User: What surface does this nanobody cover on its target, a YprB ribonuclease H-like domain-containing protein from Nitrosopumilus?

Target: MGGRKIKLPHYYFDIETTGLDPKVDEILTIQYQKISVHTGEAVGPLTILSSWEYSEEDIVKEIAVNMLDEYPWNFVPVGNNLTFEFKFLSEKFRKYLGTEIDVEFFVTRPHIDLKSVMILANSGKFKGCHLVLGKQGNGSEVPTWYENGEFQKIIEYVKDEANCFLNFTSEAQKVLGNRFTGGQRNV

Starting binder: QVQLQESGGGLVQAGDSLRLSCAASGRTSSINFMGWFRQAPGKEREFVAASGKYDFYADSVKGRFTISRNNAKNTVYLQMNSLKPEDTAVYYCVANTGTFPSPRDGNSADNYWGQGTQVTVSS

This is the structural model for those sequences.
Amino acid sequence: MGGRKIKLPHYYFDIETTGLDPKVDEILTIQYQKISVHTGEAVGPLTILSSWEYSEEDIVKEIAVNMLDEYPWNFVPVGNNLTFEFKFLSEKFRKYLGTEIDVEFFVTRPHIDLKSVMILANSGKFKGCHLVLGKQGNGSEVPTWYENGEFQKIIEYVKDEANCFLNFTSEAQKVLGNRFTGGQRNV
Amino acid sequence: QVQLQESGGGLVQAGDSLRLSCAASGRTSSINFMGWFRQAPGKEREFVAASGKYDFYADSVKGRFTISRNNAKNTVYLQMNSLKPEDTAVYYCVANTGTFPSPRDGNSADNYWGQGTQVTVSS
């Protein structure tokens, strides 16, 4: 049992936006949830940071505490197509924090992007991966809900997406064993 | 345990300035951020400002309030300029010791609170 105290806490990580272009679109929500590196199941509650309650600037600053932690292994993001999240964070960190951080900064830090695993589970098809998650939709309605002030629909969608993702990570852990743990011994 | 002591509240006129202080004692090495919430009569407690790795401000105070710290004294300051009657509230100092800080979350179990200091802004 040595005195090893290094942990690699994994967090489901996802955002919702008004569109696909970080330079013109806004982040509407940032959500995260601690998950077990051993089982892929939720360990703590889902946290949802919404821009209609706090502003885009402040939810971006709040997540920056973790995403720019001096010790990058204190927050290991786990998600689907995390490059999308990293592109938005890169632009918004530049805009609000004045930092010169690009996508390469994020992809060289600990993270787990399950996109390619989901493509394989979807018989190699890039489109339709939301069906692998068991989701009823793909988030295309979120910008319309935001414009119409239907914030509760966005929250319900975000909760459902997180639950579907955690079901997937739990199933993947059963098949792949400890492949998601980063199980490096540090002696 | 972290203990917090606020000071600097009082009665001022609209347009005046006031500076709040909050000194932390106890297990201060575990503090990730310090900040301020306020509660007006009949309203819910609301976030004002926090200082940690980054500084955060409520929209209603941006440009008027400045948070700062003296780490050697474990003390946070809130410089409040251009005060408005709407700023009238009890101001509570908060310190958070959590490993995953959320400065705007007034309900975190890792928050430690001061007793509050009254700020009253008259017309």
């Amino acid at each position: 049992m040595g005195g090893r105290k290094i942990k690699l806490p994994h967090y489901y990580f996802d955002i919702e936006t008004t569109g696909l272009d970080p330079k013109v679109d806004e982040i509407l929500t940032i959500q995260y949830q601690k998950i077990s590196v051993h089982t892929g199941e939720a360990v703590g509650p889902l946290t949802i940071l919404s821009s209609w309650e706090y502003s885009e600037e402040d939810i971006v600053k709040e997540i920056a505490v973790n995403m720019l932690d001096e010790y990058p292994w204190n927050f290991v993001p786990v998600g689907n197509n995390l490059t999308f999240e990293f592109k938005f964070l890169s632009e918004k960190f530049r805009k609000y924090l004045g930092t010169e951080i690009d996508v390469e900064f994020f992809v060289t830090r600990p993270h787990i992007d399950l996109k390619s695993v989901m493509i394989l589970a979807n018989s190699g098809k890039f489109k339709g991966c939301h069906l692998v998650l068991g989701k009823q939709g793909n988030g295309s309605e979120v910008p319309t809900w935001y414009e119409n002030g239907e914030f509760q629909k966005i929250i319900e969608y975000v909760k459902d997406e997180a639950n579907c993702f955690l079901n997937f990570t739990s199933e993947a852990q059963k098949v792949l064993g400890n492949r998601f743990t980063g199980g490096q011994r540090n002696v | 345990q972290v203990q917090l002591q606020e000071s600097g509240g009082g009665l001022v006129q609209a347009g005046d300035s006031l500076r709040l202080s909050c000194a932390a004692s106890g297990r201060t090495s575990s503090i990730n951020f310090m900040g301020w919430f306020r509660q007006a009569p009949g309203k819910e407690r609301e976030f004002v400002a926090a200082s940690g790795k980054y500084d955060f401000y409520a929209d209603s105070v941006k440009g008027r309030f400045t948070i700062s710290r003296n780490n050697a004294k474990n003390t946070v300051y809130l410089q409040m300029n251009s005060l408005k009657p709407e700023d009238t509230a009890v101001y509570y100092c908060v310190a958070n010791t959590g490993t995953f800080p959320s400065p705007r979350d007034g309900n975190s179990a890792d928050n430690y609170w001061g007793q509050g200091t009254q700020v009253t802004v008259s017309s």

Advisor: It covers a helical face carrying the target's D58, K61, E62, V65 and N66, along with the nearby aromatic residues Y11, Y32 and F75, mainly using CDR2 and CDR3. Numbering is sequential along each chain, with no antibody scheme. Every structure and binding outcome here is computed, and none is measured.

User: How does binding shift, if at all, with Y54R, D55P and F56L in CDR2?

Advisor: Predicted binding shifts sharply downward. In the starting binder, Y54 rests on the target's A64, V65 and L97, D55 makes a backbone hydrogen bond to target K61, and F56 lies against target K61 and E62. The variant has no reliable pose. Losing two rings and constraining the backbone with proline could each contribute.

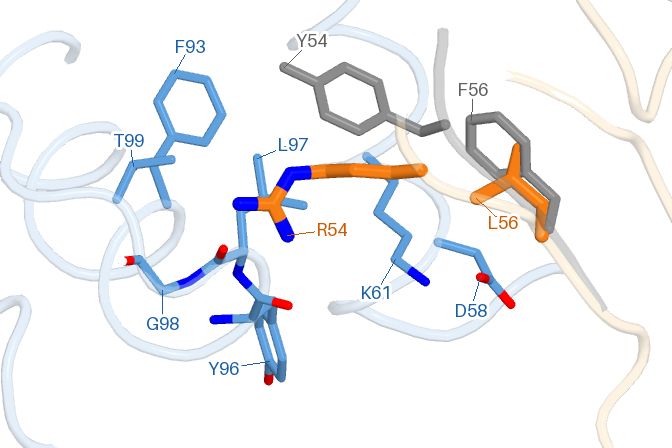
Y54R and F56L are overlaid on the earlier pose near target D58, K61 and L97, with old side chains gray, new ones orange and target residues blue. These views use one predicted model apiece and draw its polar contacts as dashes; the text goes by what most predictions agree on, which may be fewer bonds.

User: Explain what Y54R with D59S does to binding.

Advisor: It greatly impairs predicted binding, leaving no dependable pose. Serine removes a negative charge near target D58, which ought to help, so suspicion falls on the charged arginine facing a largely nonpolar patch.

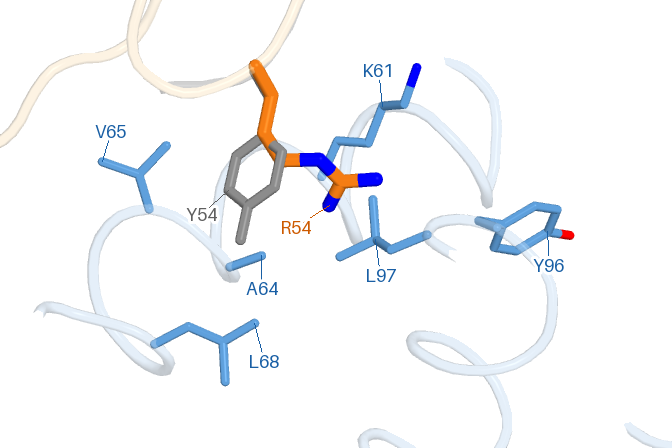
Y54R is overlaid on the earlier pose beside target A64, V65 and L97.

User: Is the combination of D59N, P101H and S102H beneficial, detrimental or neutral?

Advisor: Beneficial, by prediction. The binder's N59 sheds the like charge near target D58 and hydrogen bonds to the backbone of target E53. In CDR3, H101 keeps proline's contact with target V65 and adds a backbone hydrogen bond to target N66. H102 keeps serine's bond to target E62, adds one to Y32 and touches T47.

The binder's Y54 trades target A64 for K61, while its K53 and D55 lose their hydrogen bonds. Charge relief and the added bonds probably outweigh that, though no single mutation can be credited. This becomes the parent sequence.

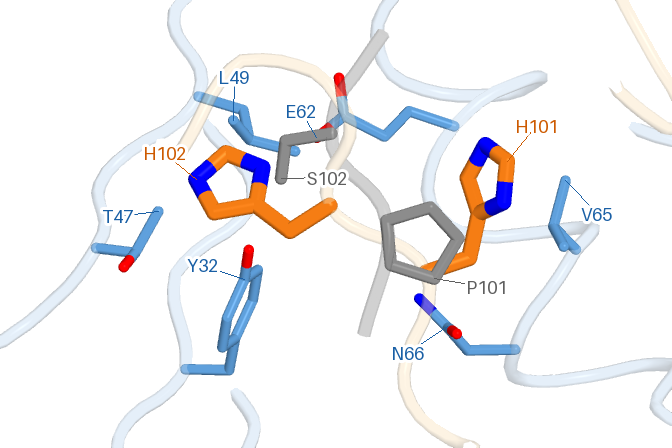
S102H and P101H are shown with target Y32, T47, E62, V65 and N66.

User: Describe how a variant with Y54D, F100L and H102F binds compared with the parent sequence.

Advisor: It is predicted to bind far more weakly, with no trustworthy pose. Aspartate puts a charge where the binder's Y54 meets target V65 and L97. Leucine replaces a ring lying against target Y11, Y32, N66 and F75, and phenylalanine cannot make histidine's hydrogen bonds. These effects cannot be separated here.

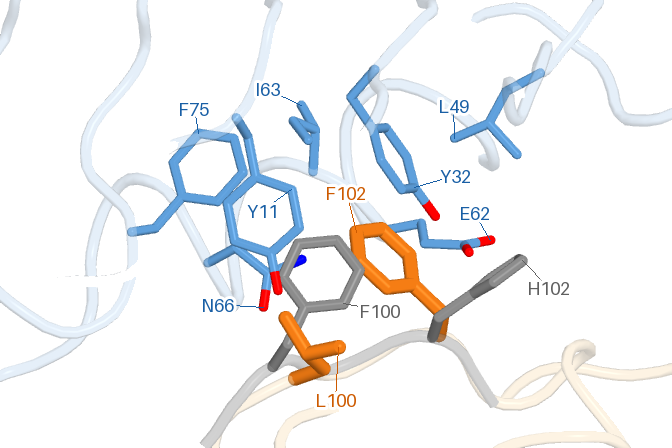
H102F and F100L are overlaid on the earlier pose near target Y11, Y32, E62 and F75.

User: Do F56V, T99N and P103D represent an improvement?

Advisor: No, a large predicted regression, without a settled pose. In the parent sequence, T99 touches target N74, and both F56 and P103 touch target E62. Valine offers less surface than the ring, and aspartate may repel that glutamate.

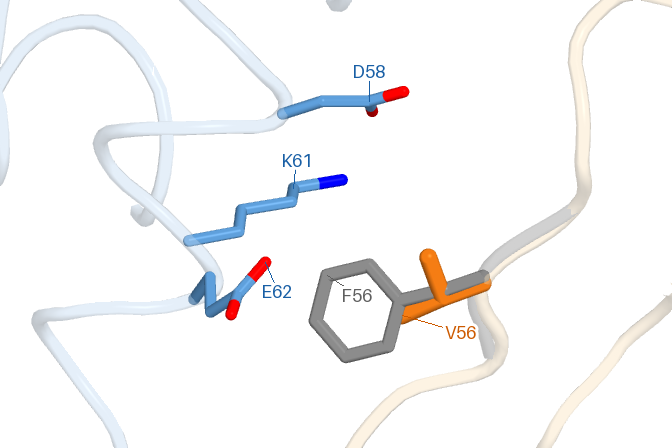
F56V is overlaid on the earlier pose beside target D58, K61 and E62.

User: Can T99Q with F100L be regarded as beneficial?

Advisor: Yes, it is predicted to be beneficial. The binder's Q99 keeps threonine's contact with target N74 and adds a hydrogen bond, plausibly through its longer reach. L100 gives up target N66 but still fits against Y11, Y32 and F75, so a ring is not essential there. Elsewhere, the binder's F56 gains contact with target D58, and H102 loses its bond to target Y32. The pair joins the parent sequence.

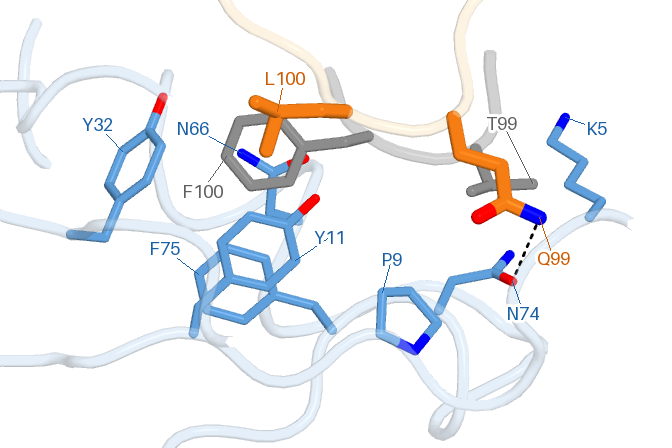
F100L and T99Q are shown with target Y11, Y32, N74 and F75.

User: Which way does binding shift with F56V, L100Q and H101Y?

Advisor: Steeply downward in the prediction, which finds no convincing pose. Glutamine brings a polar amide to the target's aromatic cluster, tyrosine adds bulk by target V65, and valine again removes a CDR2 ring. Any of these could be responsible.

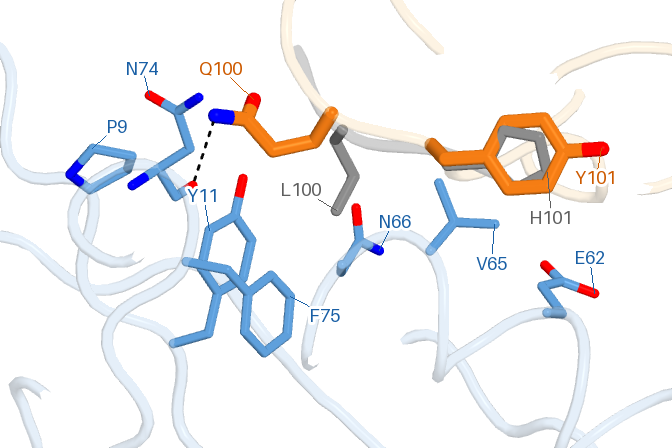
L100Q and H101Y are shown near target Y11, V65, N66 and F75.

User: What do Q99F and R104H do to binding?

Advisor: They strongly impair modelled binding. The binder's F99 only grazes target R4, N66 and N74, losing glutamine's hydrogen bond. In the parent sequence, R104 lies against target Y54 and forms a salt bridge with target E62. Histidine keeps the tyrosine contact but makes only a hydrogen bond to the glutamate. Weakening both polar links probably explains the drop.

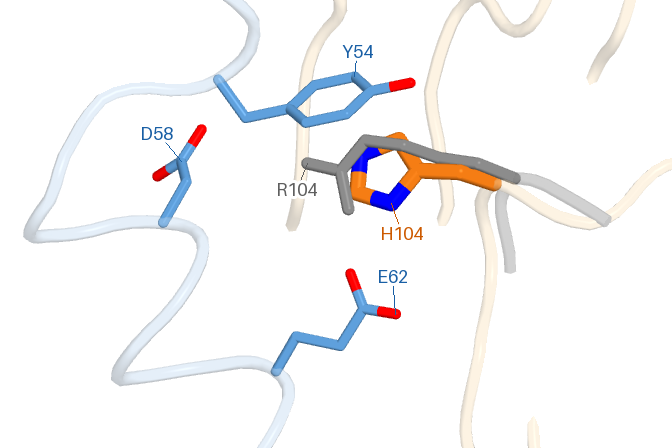
R104H is shown with target Y54, D58 and E62.

User: Choose a label for Y54W, F56W and P103T: beneficial, detrimental or neutral.

Advisor: Heavily detrimental, as computed, with no reliable pose. Both CDR2 positions stay aromatic, but tryptophan may be too bulky against the helix bearing target K61 and V65. Threonine also removes proline's rigidity beside target E62, so size is only one possible cause.

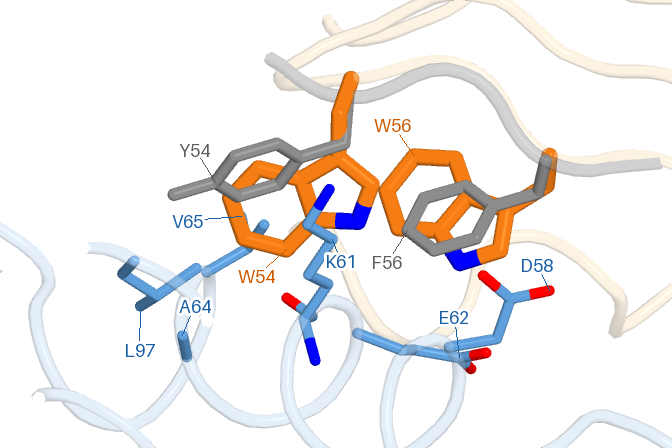
Y54W and F56W are overlaid on the earlier pose near target K61, E62, V65 and L97.

User: How does the H101R and H102D variant compare with the parent sequence?

Advisor: It is expected to bind much more weakly, and its placement is uncertain. Aspartate puts a negative charge where histidine bonds to target E62, inviting repulsion. Arginine puts a long, charged chain where the other histidine meets nonpolar target V65.

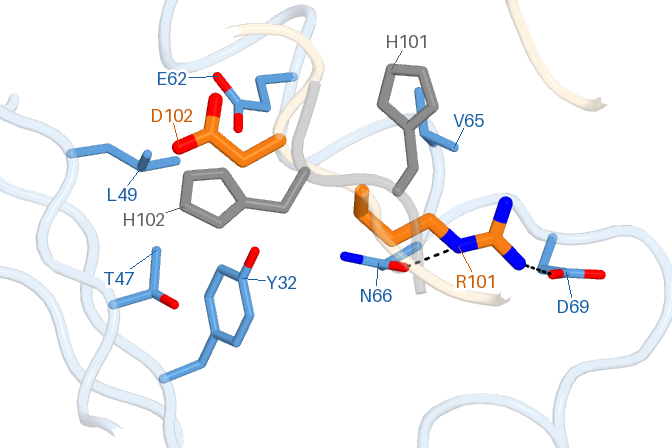
H101R and H102D are shown with target T47, E62, V65 and N66.

User: Is the variant with L100E, H102Y and P103I an improvement?

Advisor: No, a major predicted regression, lacking a credible pose. Burying glutamate among target Y11, Y32 and F75 would cost it favorable contact with water. Tyrosine and isoleucine also enlarge both residues that meet target E62, possibly crowding it.

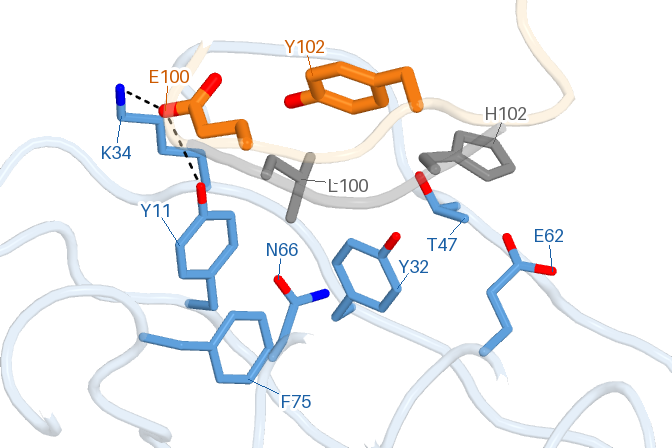
L100E and H102Y are shown with target Y11, Y32, E62 and F75.

User: Can Q99I, L100F and H101P be considered beneficial?

Advisor: No, they are predicted to be very detrimental. The binder's F100 regains target N66 alongside the aromatic cluster, and P101 still touches target V65. However, proline loses the backbone bond to target N66, and I99 loses target N74, merely brushing N66. The extra packing apparently cannot replace two hydrogen bonds.

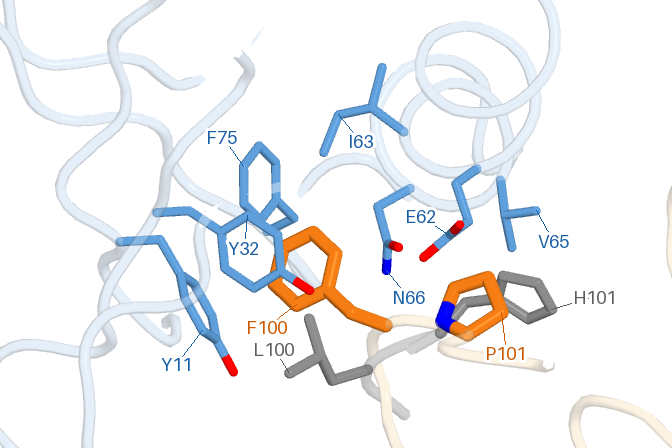
L100F and H101P are shown with target Y11, Y32, V65, N66 and F75.

User: How does binding shift with Y54D, F56I and R104S?

Advisor: Far downward, by prediction, with no dependable pose. The mutations remove both CDR2 rings from around target K61, and serine cannot form the salt bridge to target E62. Their individual costs are unknown.

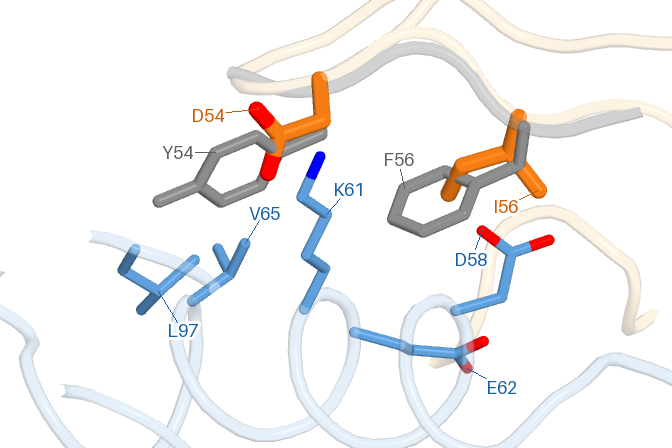
Y54D and F56I are overlaid on the earlier pose near target K61, E62, V65 and L97.

User: Explain the effect of N59D, Q99I and H101P.

Advisor: They severely impair predicted binding. The binder's D59 loses the bond to target E53 and has no lasting contact. I99 touches target N74 without bonding to it, and P101 keeps target V65 but loses its backbone bond to N66.

There are gains: I99 makes its own backbone bond to target N66, and the binder's Y54, D55 and H102 add contacts with target A64, K61 and E62, respectively. The contacts alone therefore do not explain so large a drop.

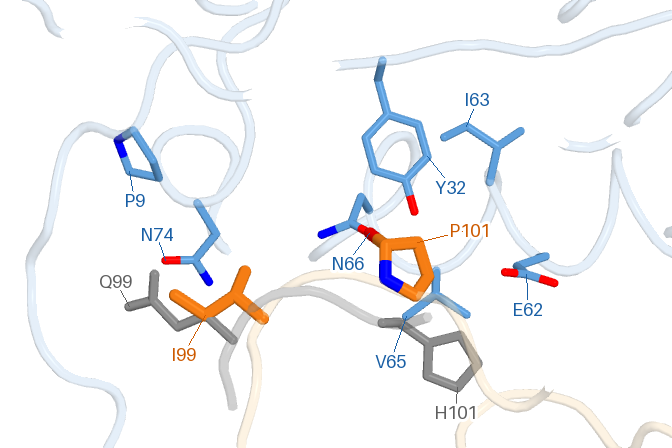
H101P and Q99I are shown with target V65, N66 and N74.

User: Is Y54H with F56V beneficial, detrimental or neutral?

Advisor: Strongly detrimental in the model, which yields no settled pose. Histidine is smaller and more polar than the tyrosine covering target V65 and L97, and valine probably cannot span target D58, K61 and E62 as phenylalanine does.

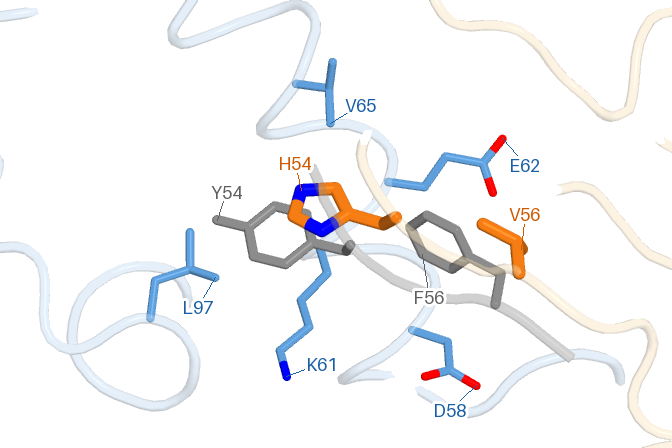
Y54H and F56V are overlaid on the earlier pose near target D58, K61, V65 and L97.

User: Describe how the L100I and R104M variant binds relative to the parent sequence.

Advisor: It is predicted to bind far more weakly. The binder's I100 keeps the aromatic cluster and adds target N66, while H102 gains packing against target E62. M104 still rests on target Y54 but cannot form the salt bridge. That lost charge pair is the likelier cause, although isoleucine's branching may also matter.

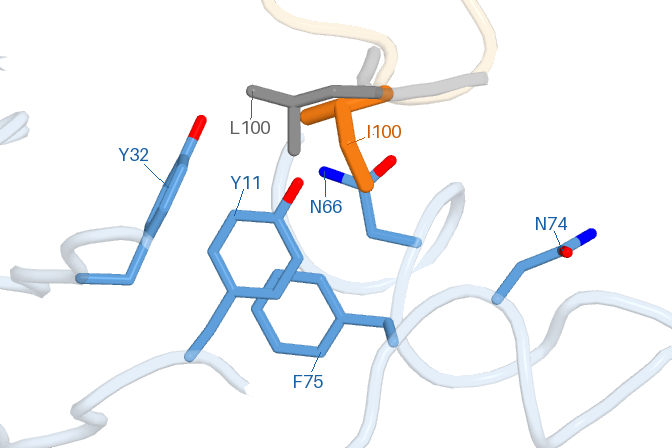
L100I is shown with target Y11, Y32, N66 and F75.

User: Which design is best overall?

Advisor: The one carrying D59N, T99Q, F100L, P101H and S102H. Its predicted binding is far better than the starting binder's, with moderate confidence in the interface.

Final binder: QVQLQESGGGLVQAGDSLRLSCAASGRTSSINFMGWFRQAPGKEREFVAASGKYDFYANSVKGRFTISRNNAKNTVYLQMNSLKPEDTAVYYCVANTGQLHHPRDGNSADNYWGQGTQVTVSS

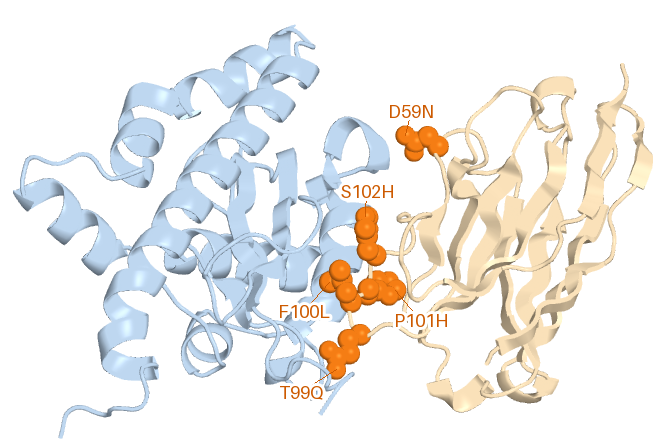
The whole final complex shows the target in pale blue, the binder in pale orange and the changed side chains as orange spheres.

User: What does this target want from a binder?

Advisor: In CDR2, the predictions favor Y54 against target K61, V65 and L97, and F56 across target D58, K61 and E62. Every trial replacing either one loses a reliable pose, though always with other mutations present. Near the target's acidic D58, they favor neutral N59, bonded to the backbone of target E53, and framework K62 as a salt bridge partner.

In CDR3, they favor Q99 bonding to target N74, a hydrophobic residue such as L100 against target Y11, Y32 and F75, and H101 at target V65 and N66. Target E62 is best met by a hydrogen bond from H102, packing from P103 and a salt bridge from R104.

Since every trial combines mutations, these preferences are inferences. They argue against acidic side chains near target D58 and E62, polar ones in the aromatic cluster, resizing the CDR2 rings, and trading the polar links at binder positions 99 and 104 for packing alone.